User: A leucine on a β-strand lies amid the site in question on RimM, a ribosome maturation factor from Rhodococcus jostii. How does this nanobody sit there?

Target: MELVVGRVAKSHGIKGEIVVEVRTDEPEDRFAVGAVLRGHKPREQTVSTYTVEAARDHSGRLLLRLEGVSDRTAADALRGTLFVIDSAELEPSDDPDEFYDHELEGLSVRLADGTEVGTVIEVLHSAAGELLSIRRAGDQSGELLVPFVAAIVTSVSVADGVALIDPPEGLLDPDFGESADGK

Starting nanobody: AVQLQASGGGFVQPGGSLRLSCAASGFRDDVYFMNWFRQAPGKEREFVSEIESYGSETYYADSVKGRFTISRDNSKNTVYLQMNSLRAEDTATYYCAKMEEFGGIEFFFAYWGQGTQVTVSS

Folding the sequences together gives this model.
Amino acid sequence: MELVVGRVAKSHGIKGEIVVEVRTDEPEDRFAVGAVLRGHKPREQTVSTYTVEAARDHSGRLLLRLEGVSDRTAADALRGTLFVIDSAELEPSDDPDEFYDHELEGLSVRLADGTEVGTVIEVLHSAAGELLSIRRAGDQSGELLVPFVAAIVTSVSVADGVALIDPPEGLLDPDFGESADGK
Amino acid sequence: AVQLQASGGGFVQPGGSLRLSCAASGFRDDVYFMNWFRQAPGKEREFVSEIESYGSETYYADSVKGRFTISRDNSKNTVYLQMNSLRAEDTATYYCAKMEEFGGIEFFFAYWGQGTQVTVSS
Repeated sequence: MELVVGRVAKSHGIKGEIVVEVRTDEPEDRFAVGAVLRGHKPREQTVSTYTVEAARDHSGRLLLRLEGVSDRTAADALRGTLFVIDSAELEPSDDPDEFYDHELEGLSVRLADGTEVGTVIEVLHSAAGELLSIRRAGDQSGELLVPFVAAIVTSVSVADGVALIDPPEGLLDPDFGESADGK
Repeated sequence: AVQLQASGGGFVQPGGSLRLSCAASGFRDDVYFMNWFRQAPGKEREFVSEIESYGSETYYADSVKGRFTISRDNSKNTVYLQMNSLRAEDTATYYCAKMEEFGGIEFFFAYWGQGTQVTVSS
């Protein structure tokens, strides 16, 4: 089974660095210098490999430099690339967090810096797995569906009524998530 | 704004068939998924089926596999759910939803339509 461990969000600078949205609990292992990443664009079957030349944190984001990706044009071409692994490569996870759906409903969803995202209104079980359905703060259009996995939902406190998430860049842009057919 | 109109519900005997339709506007080149969910009184929304906007990739809940078929007519911007061999437990309000992909394949925005009632009664 294919698992996404990261996504190229955008280029950074002019020397070919890319900003990676992390989707794994072990980014230091998955994106270590010398690691060989498998990646493809959404909906594309061709898988390419990329070797990590450098990795650093910048403002809570992972920045990578990949062999052969040395200027902004090459980095821009990678936007939207999904870095993937076979699920057979996973180490066993010790995840004792079990929550009933009703305990999750009503939680205030926030970023780590305290920025409000919205409120959990339901837990959905879909083809994409278990998803938190979130009514966004101040926005009536569309529900945000967030995978209920440790890499994305980083903290849950039923006692405080809060769940923290680490979402892709741009989630809170005022125009994002509106009726996107019209842009 | 996106508008989704589900239709085609009705009353049917067990073993019968119905075809639901969901007309949606606002298609674009971005990847998205059209979904059917259903909700019986007092229950949470339950996934039924999903079809990808550009391909023939389809997914079904185990409870409906082999009985329901999702399909799409791009010329009419309409998604269908053909429901065969209907059972009493299929009784529910059926909702269509447009789920736009965000952040790769793991995040979505969902836009819900009005539901259409399906009642399977002996």

Expert: It has no reliable placement. All structures and outcomes here are computed, not measured. Numbering runs sequentially along each chain, without an antibody scheme. Each candidate is built on and compared with the baseline, the best design so far.

User: Then the old residues have no assignable contacts. What does p.Gly104Gln/p.Ala110Lys do in the binder's CDR3 loop?

Expert: It underperforms in silico. The longer polar side chains find no dependable partners, so the cause is unclear.

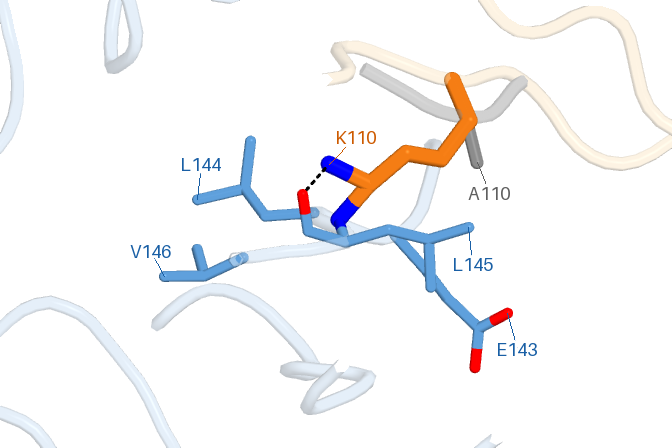
Edit p.Ala110Lys, old side chain gray and new orange, with target Glu143 through Val146 in blue. In every panel, a dashed line is a polar contact in that particular model; the text follows the consensus of the predictions, so the two can differ.

User: And replacing CDR3 aromatics, with p.Phe107Met/p.Phe108Leu/p.Tyr111Thr?

Expert: That is predicted to impair binding. Lost aromatic surface might matter, but the pose is too uncertain to tell.

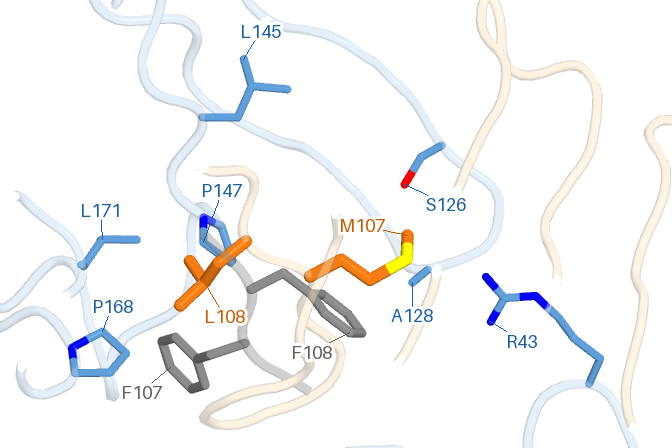
Edits p.Phe107Met/p.Phe108Leu with target Leu145, Pro147 and Pro168.

User: What about p.Arg28Trp/p.Asp30Tyr/p.Glu106Ile/p.Phe107Met, across CDR1 and CDR3?

Expert: This candidate underperforms in silico. Trading charges for hydrophobic bulk leaves the nanobody unplaced.

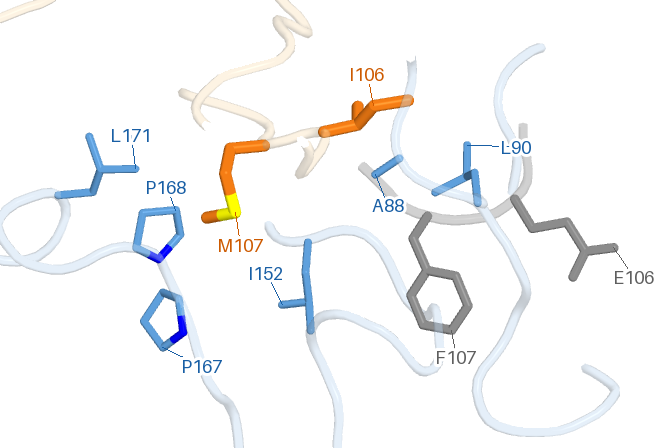
Edits p.Glu106Ile/p.Phe107Met with target Ile152, Pro167 and Pro168.

User: And p.Arg28Trp/p.Glu50Tyr/p.Gly55Trp/p.Phe109Val, spanning all three loops?

Expert: Predicted binding is impaired, with no trustworthy contacts to explain why.

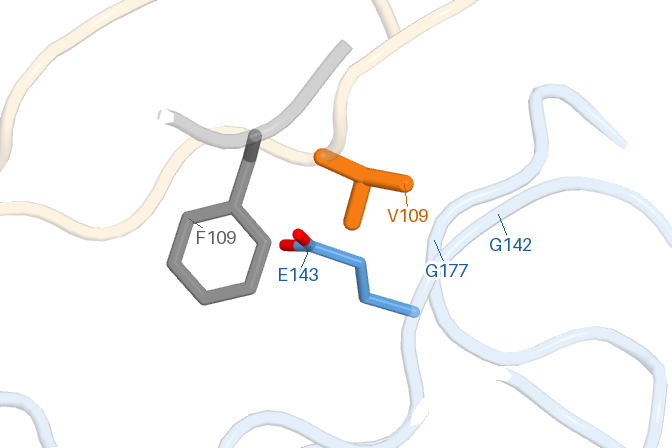
Edit p.Phe109Val with target Gly142, Glu143 and Gly177.

User: How about p.Arg28Met/p.Ala110Lys, moving a positive charge from CDR1 to CDR3?

Expert: It probably underperforms in silico, and its placement stays unresolved.

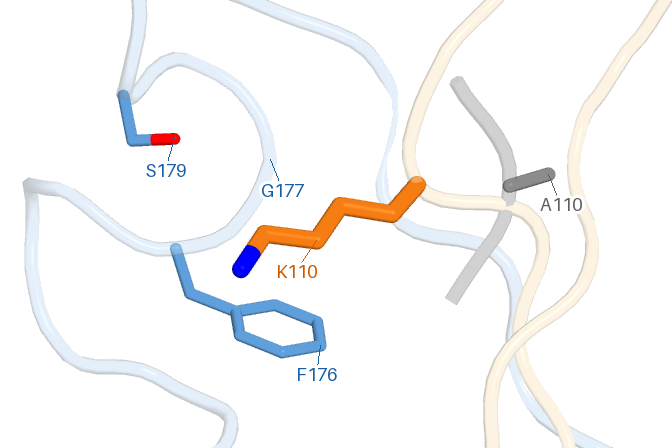
Edit p.Ala110Lys with target Phe176, Gly177 and Ser179.

User: And p.Gly26Asn/p.Arg28Asp/p.Phe102Leu/p.Phe109Leu, in the same loops?

Expert: These edits probably impair predicted binding, again without an interpretable interface. The starting design remains the baseline.

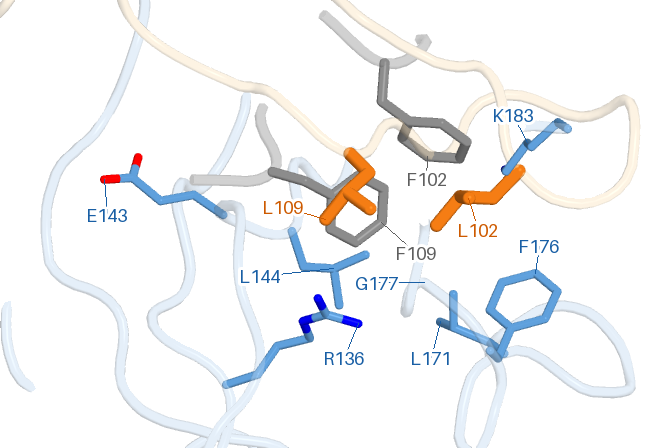
Edits p.Phe102Leu/p.Phe109Leu with target Leu144, Leu171 and Phe176.

User: What happens with p.Val31Ile/p.Glu106Gly, also in CDR1 and CDR3?

Expert: It outperforms the start in silico and becomes the baseline. A credible pose appears, with CDR3 hydrogen-bonded along the target strand carrying Leu145. Binder Gly106 grazes target Leu145 and Pro147, while binder Ile31 has no consistent partner. Removing a charged side chain may let the loop approach this nonpolar surface, though neither edit is isolated.

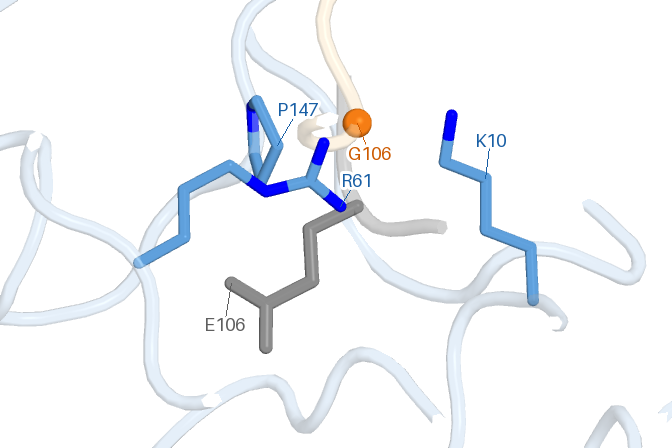
Edit p.Glu106Gly with target Lys10, Arg61 and Pro147.

User: What of p.Phe108Gly/p.Phe109Ile/p.Ala110Val? Binder Phe108 and Ala110 form backbone hydrogen bonds with target Leu145 and Glu143 respectively, and both lean on Leu145. Binder Phe109 meets target Arg136, Leu144, Leu171 and Gly177.

Expert: It underperforms by a wide margin in silico, and the defined pose disappears. Removing neighboring rings together may leave this version of the loop too little support.

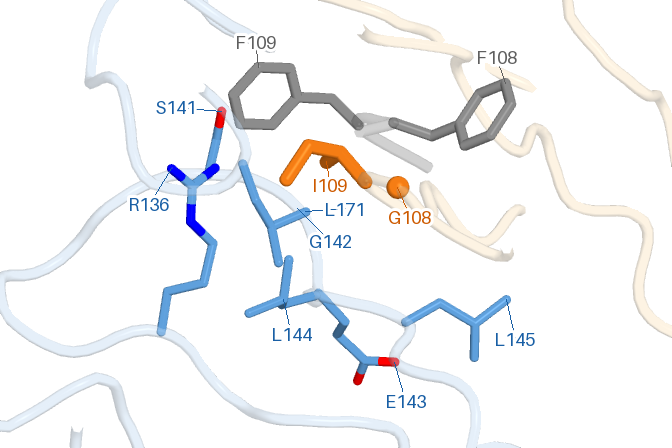
Edits p.Phe108Gly/p.Phe109Ile with target Arg136, Leu144 and Leu145.

User: And p.Gly106Glu/p.Phe108Leu? The glycine skims target Leu145 and Pro147, while the phenylalanine pairs with and covers Leu145.

Expert: This is predicted to impair binding severely, leaving no dependable placement. Restoring glutamate plausibly obstructs the loop's approach, although the leucine could contribute.

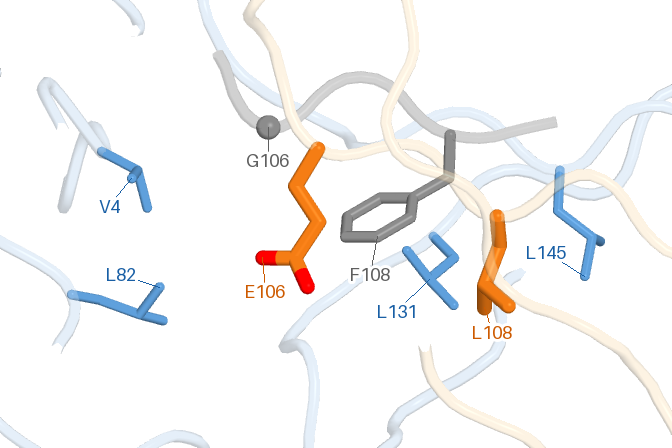
Edits p.Gly106Glu/p.Phe108Leu with target Leu131 and Leu145.

User: How does p.Gly106Tyr/p.Phe107Asn fare? Next to that lightly touching glycine, binder Phe107 nestles among target Val146, Pro147, Ile152, Pro167 and Pro168.

Expert: It underperforms in silico. The nanobody moves and loses its backbone bond to target Leu145. Its Tyr106 hydrogen-bonds to target His40 and the Pro42 backbone, and its Asn107 to target Arg43. These polar contacts apparently cannot replace strand pairing and a filled hydrophobic patch.

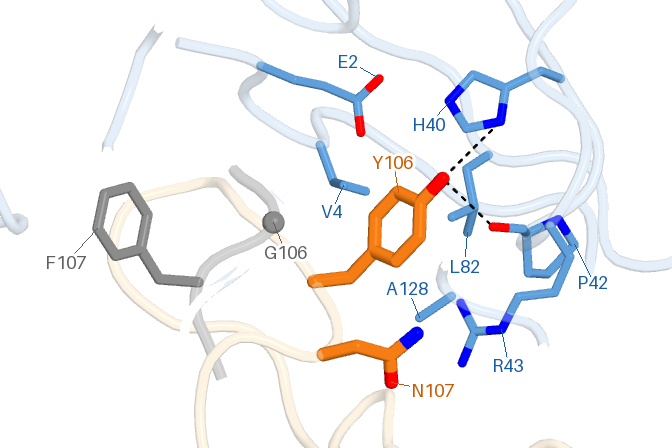
Edits p.Gly106Tyr/p.Phe107Asn with target His40, Pro42 and Arg43.

User: What about p.Ile105Pro/p.Phe108Gly/p.Ala110Val? Binder Ile105 rests on target Pro168, and the other two pair with target Leu145 and Glu143.

Expert: It is predicted to improve binding greatly and becomes the baseline. In a shifted pose, binder Gly108 and Val110 keep the backbone bonds, and the valine adds packing against target Glu143. Binder Pro105 only brushes target Pro147. Proline may stiffen the loop, and valine suits strands. The same glycine and valine fare poorly alongside p.Phe109Ile without the proline, so context seems important.

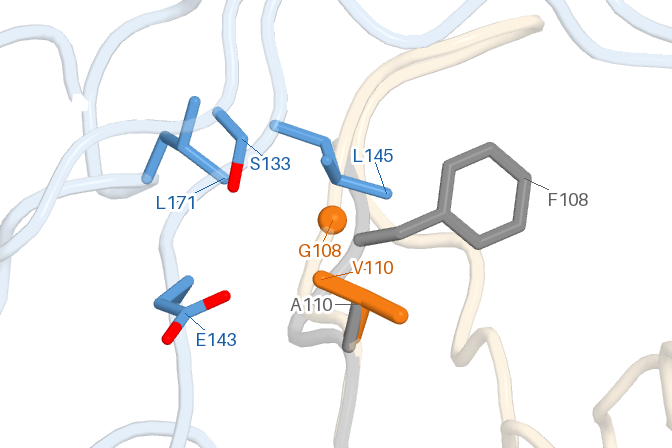
Edits p.Phe108Gly/p.Ala110Val with target Ser133, Glu143 and Leu145.

User: And p.Phe102Tyr/p.Gly106Met/p.Gly108Tyr/p.Val110Phe? Binder Phe102 contacts target Leu171 and Phe176, binder Gly106 skims the surface around target Pro147, and the others pair with the strand.

Expert: The candidate underperforms heavily in silico and can no longer be placed reliably. Every side chain grows, so crowding is a plausible cause.

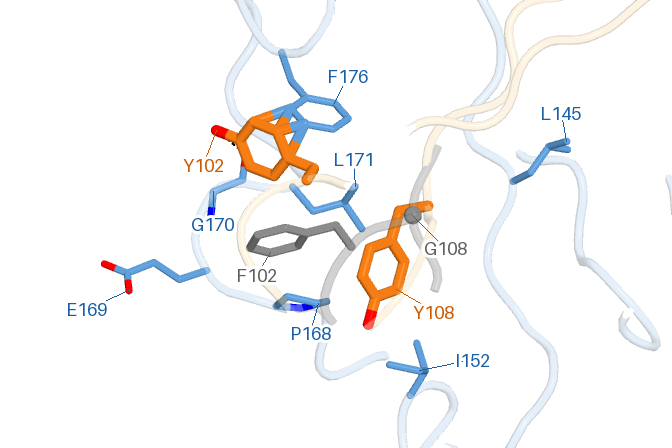
Edits p.Phe102Tyr/p.Gly108Tyr with target Leu145, Leu171 and Phe176.

User: What does p.Gly104Ser/p.Phe109Ile do? The glycine just reaches target Glu2, and the phenylalanine lies against target Arg136 and Leu144.

Expert: Predicted binding is essentially unchanged, so the baseline stays. The serine hydrogen-bonds to the Glu2 backbone, and the isoleucine meets target Gly142 through Leu144, Phe176 and Gly177. Losses elsewhere, including binder Phe37 against target Leu124, may offset those gains.

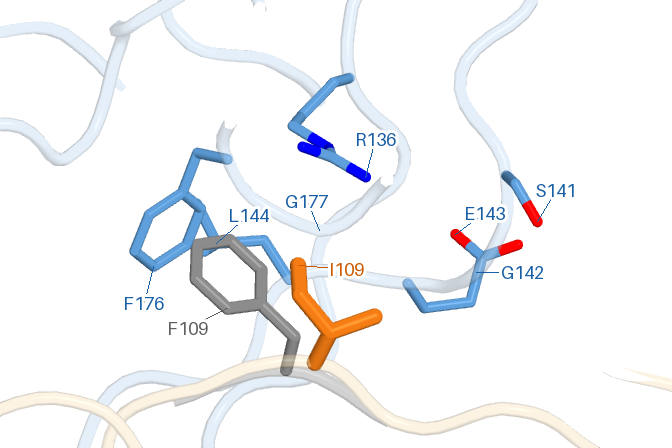
Edit p.Phe109Ile with target Gly142, Leu144 and Phe176.

User: And p.Glu57Asp/p.Gly104Ser? Binder Glu57, in CDR2, has no regular partner, and the glycine grazes target Glu2.

Expert: It probably underperforms in silico. The pose changes, with the aspartate touching target Lys10 and forming a salt bridge to Arg79, and the serine meeting target Glu169. Packing against target Leu124, Leu171 and Phe176 is reduced, which may cost more than the bridge provides.

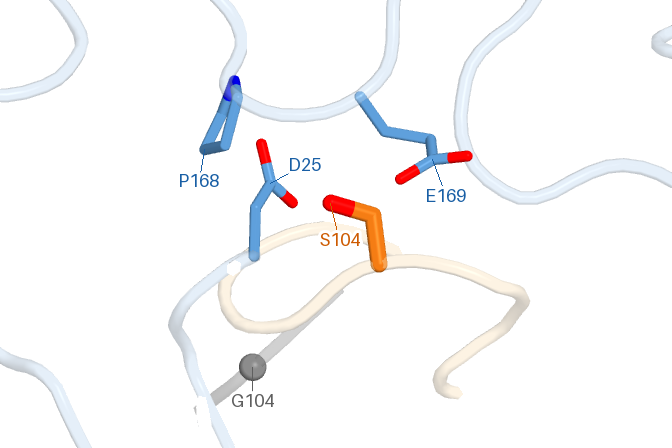
Edit p.Gly104Ser with target Asp25, Pro168 and Glu169.

User: How about p.Phe102Leu/p.Phe109Ile? The first ring touches target Leu171 and Phe176, the second Arg136 and Leu144.

Expert: It roughly ties the baseline in silico and is not kept. Both new side chains reach target Phe176, and the isoleucine also lines Gly142 through Leu144. Aliphatic groups seem adequate here, though the shifted binder gives up contacts with target Leu124 and Ala127.

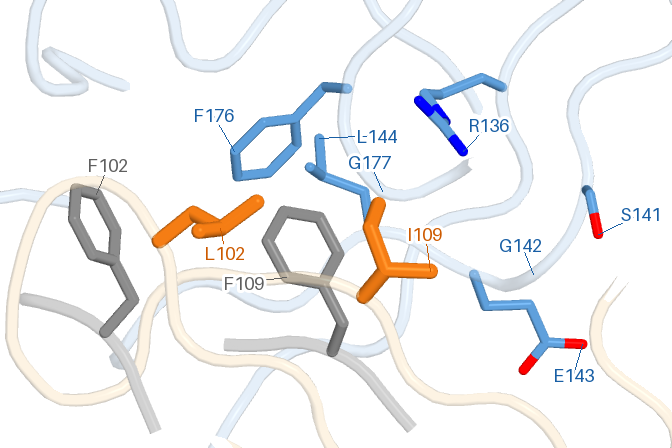
Edits p.Phe102Leu/p.Phe109Ile with target Glu143, Leu144 and Phe176.

User: And p.Met99Ile/p.Phe102Leu/p.Gly104Ser/p.Phe109Ile? Binder Met99 lightly touches target Leu124, Ser126 and Leu145, and the others start with the contacts already described.

Expert: This combination outperforms the baseline in silico and replaces it. The pose adjusts, setting binder Ile99 against target Leu145. Binder Leu102 and Ser104 meet target Leu171, the leucine also reaching Phe176, while binder Ile109 contacts target Gly142 and Leu144. Branched Ile99 may fit more snugly than flexible methionine. It is the only previously unseen edit, but no candidate isolates it.

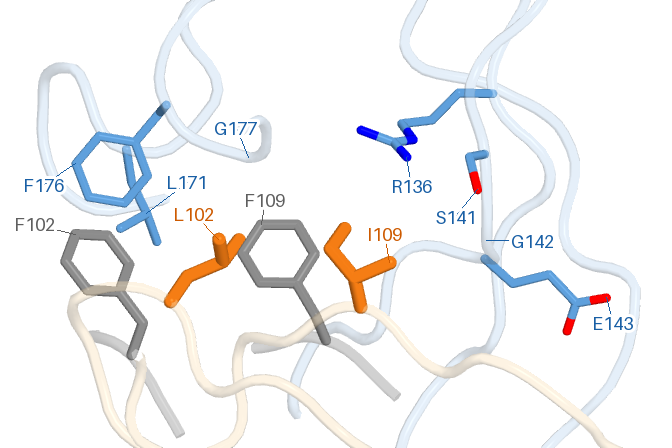
Edits p.Phe102Leu/p.Phe109Ile with target Gly142, Leu171 and Phe176.

User: What about p.Glu100Asp/p.Phe107Leu? The glutamate has no lasting contact, while the phenylalanine spans target Val146, Pro147, Ile152, Pro167, Pro168 and Leu171.

Expert: Predicted binding holds about level, and the baseline stands. With the pose shifted, the leucine stays on the patch but misses Ile152 and Pro167, and the aspartate approaches like-charged target Glu178. New contacts between the binder's N-terminus and the target's tail may compensate.

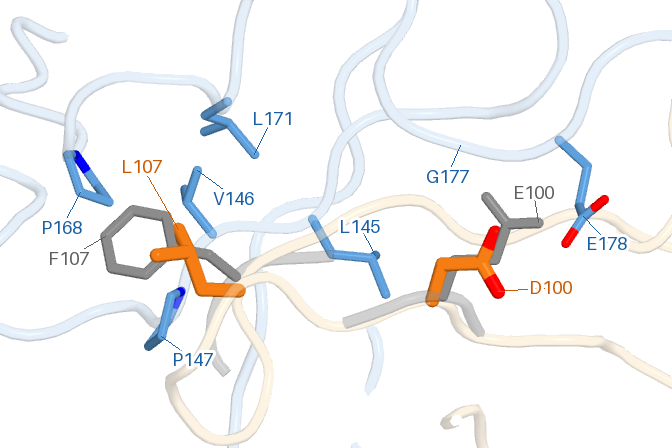
Edits p.Glu100Asp/p.Phe107Leu with target Val146, Pro168 and Glu178.

User: Which design is best overall?

Expert: The one carrying p.Val31Ile/p.Met99Ile/p.Phe102Leu/p.Gly104Ser/p.Ile105Pro/p.Glu106Gly/p.Phe108Gly/p.Phe109Ile/p.Ala110Val. It far outperforms the start in silico, with a confidently modelled interface.

Its sequence: AVQLQASGGGFVQPGGSLRLSCAASGFRDDIYFMNWFRQAPGKEREFVSEIESYGSETYYADSVKGRFTISRDNSKNTVYLQMNSLRAEDTATYYCAKIEELGSPGFGIVYWGQGTQVTVSS

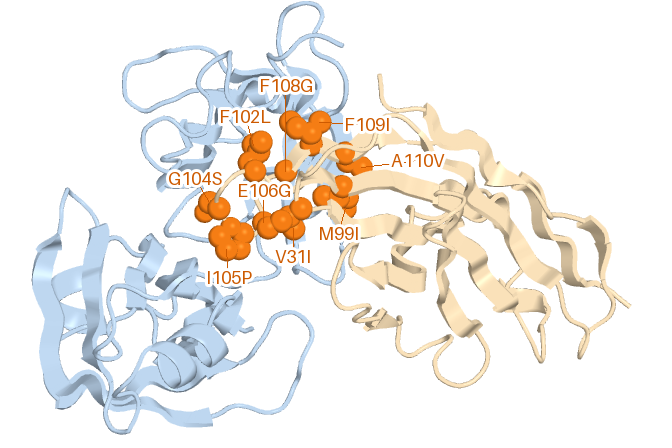
The whole complex, target pale blue and binder pale orange, with side chains that differ from the start as orange spheres.

User: What does this target want from a binder?

Expert: The predictions favor a CDR3 that pairs with the target's strand, binder positions 108 and 110 bonding to the backbones of target Leu145 and Glu143. Glycine and valine suit those positions when accompanied by binder Pro105 and Gly106.

Around that pairing, they favor hydrophobic side chains: binder Ile99 on target Leu145, leucine or phenylalanine at 102 by target Phe176, phenylalanine or leucine at 107 between target Val146 and Pro168, and isoleucine or phenylalanine at 109 on target Leu144. The unedited framework also takes part, with binder Phe37 and Trp112 on target Leu124, binder Phe47 on target Ala127, and binder Arg45 salt-bridged to target Glu122.

They disfavor combinations that put charge or bulk at binder 106, a polar residue at 107, or large rings at both 108 and 110, as well as trading hydrophobic packing for outlying polar contacts. Because every candidate changes several residues, these preferences are firmer for combinations than for single positions.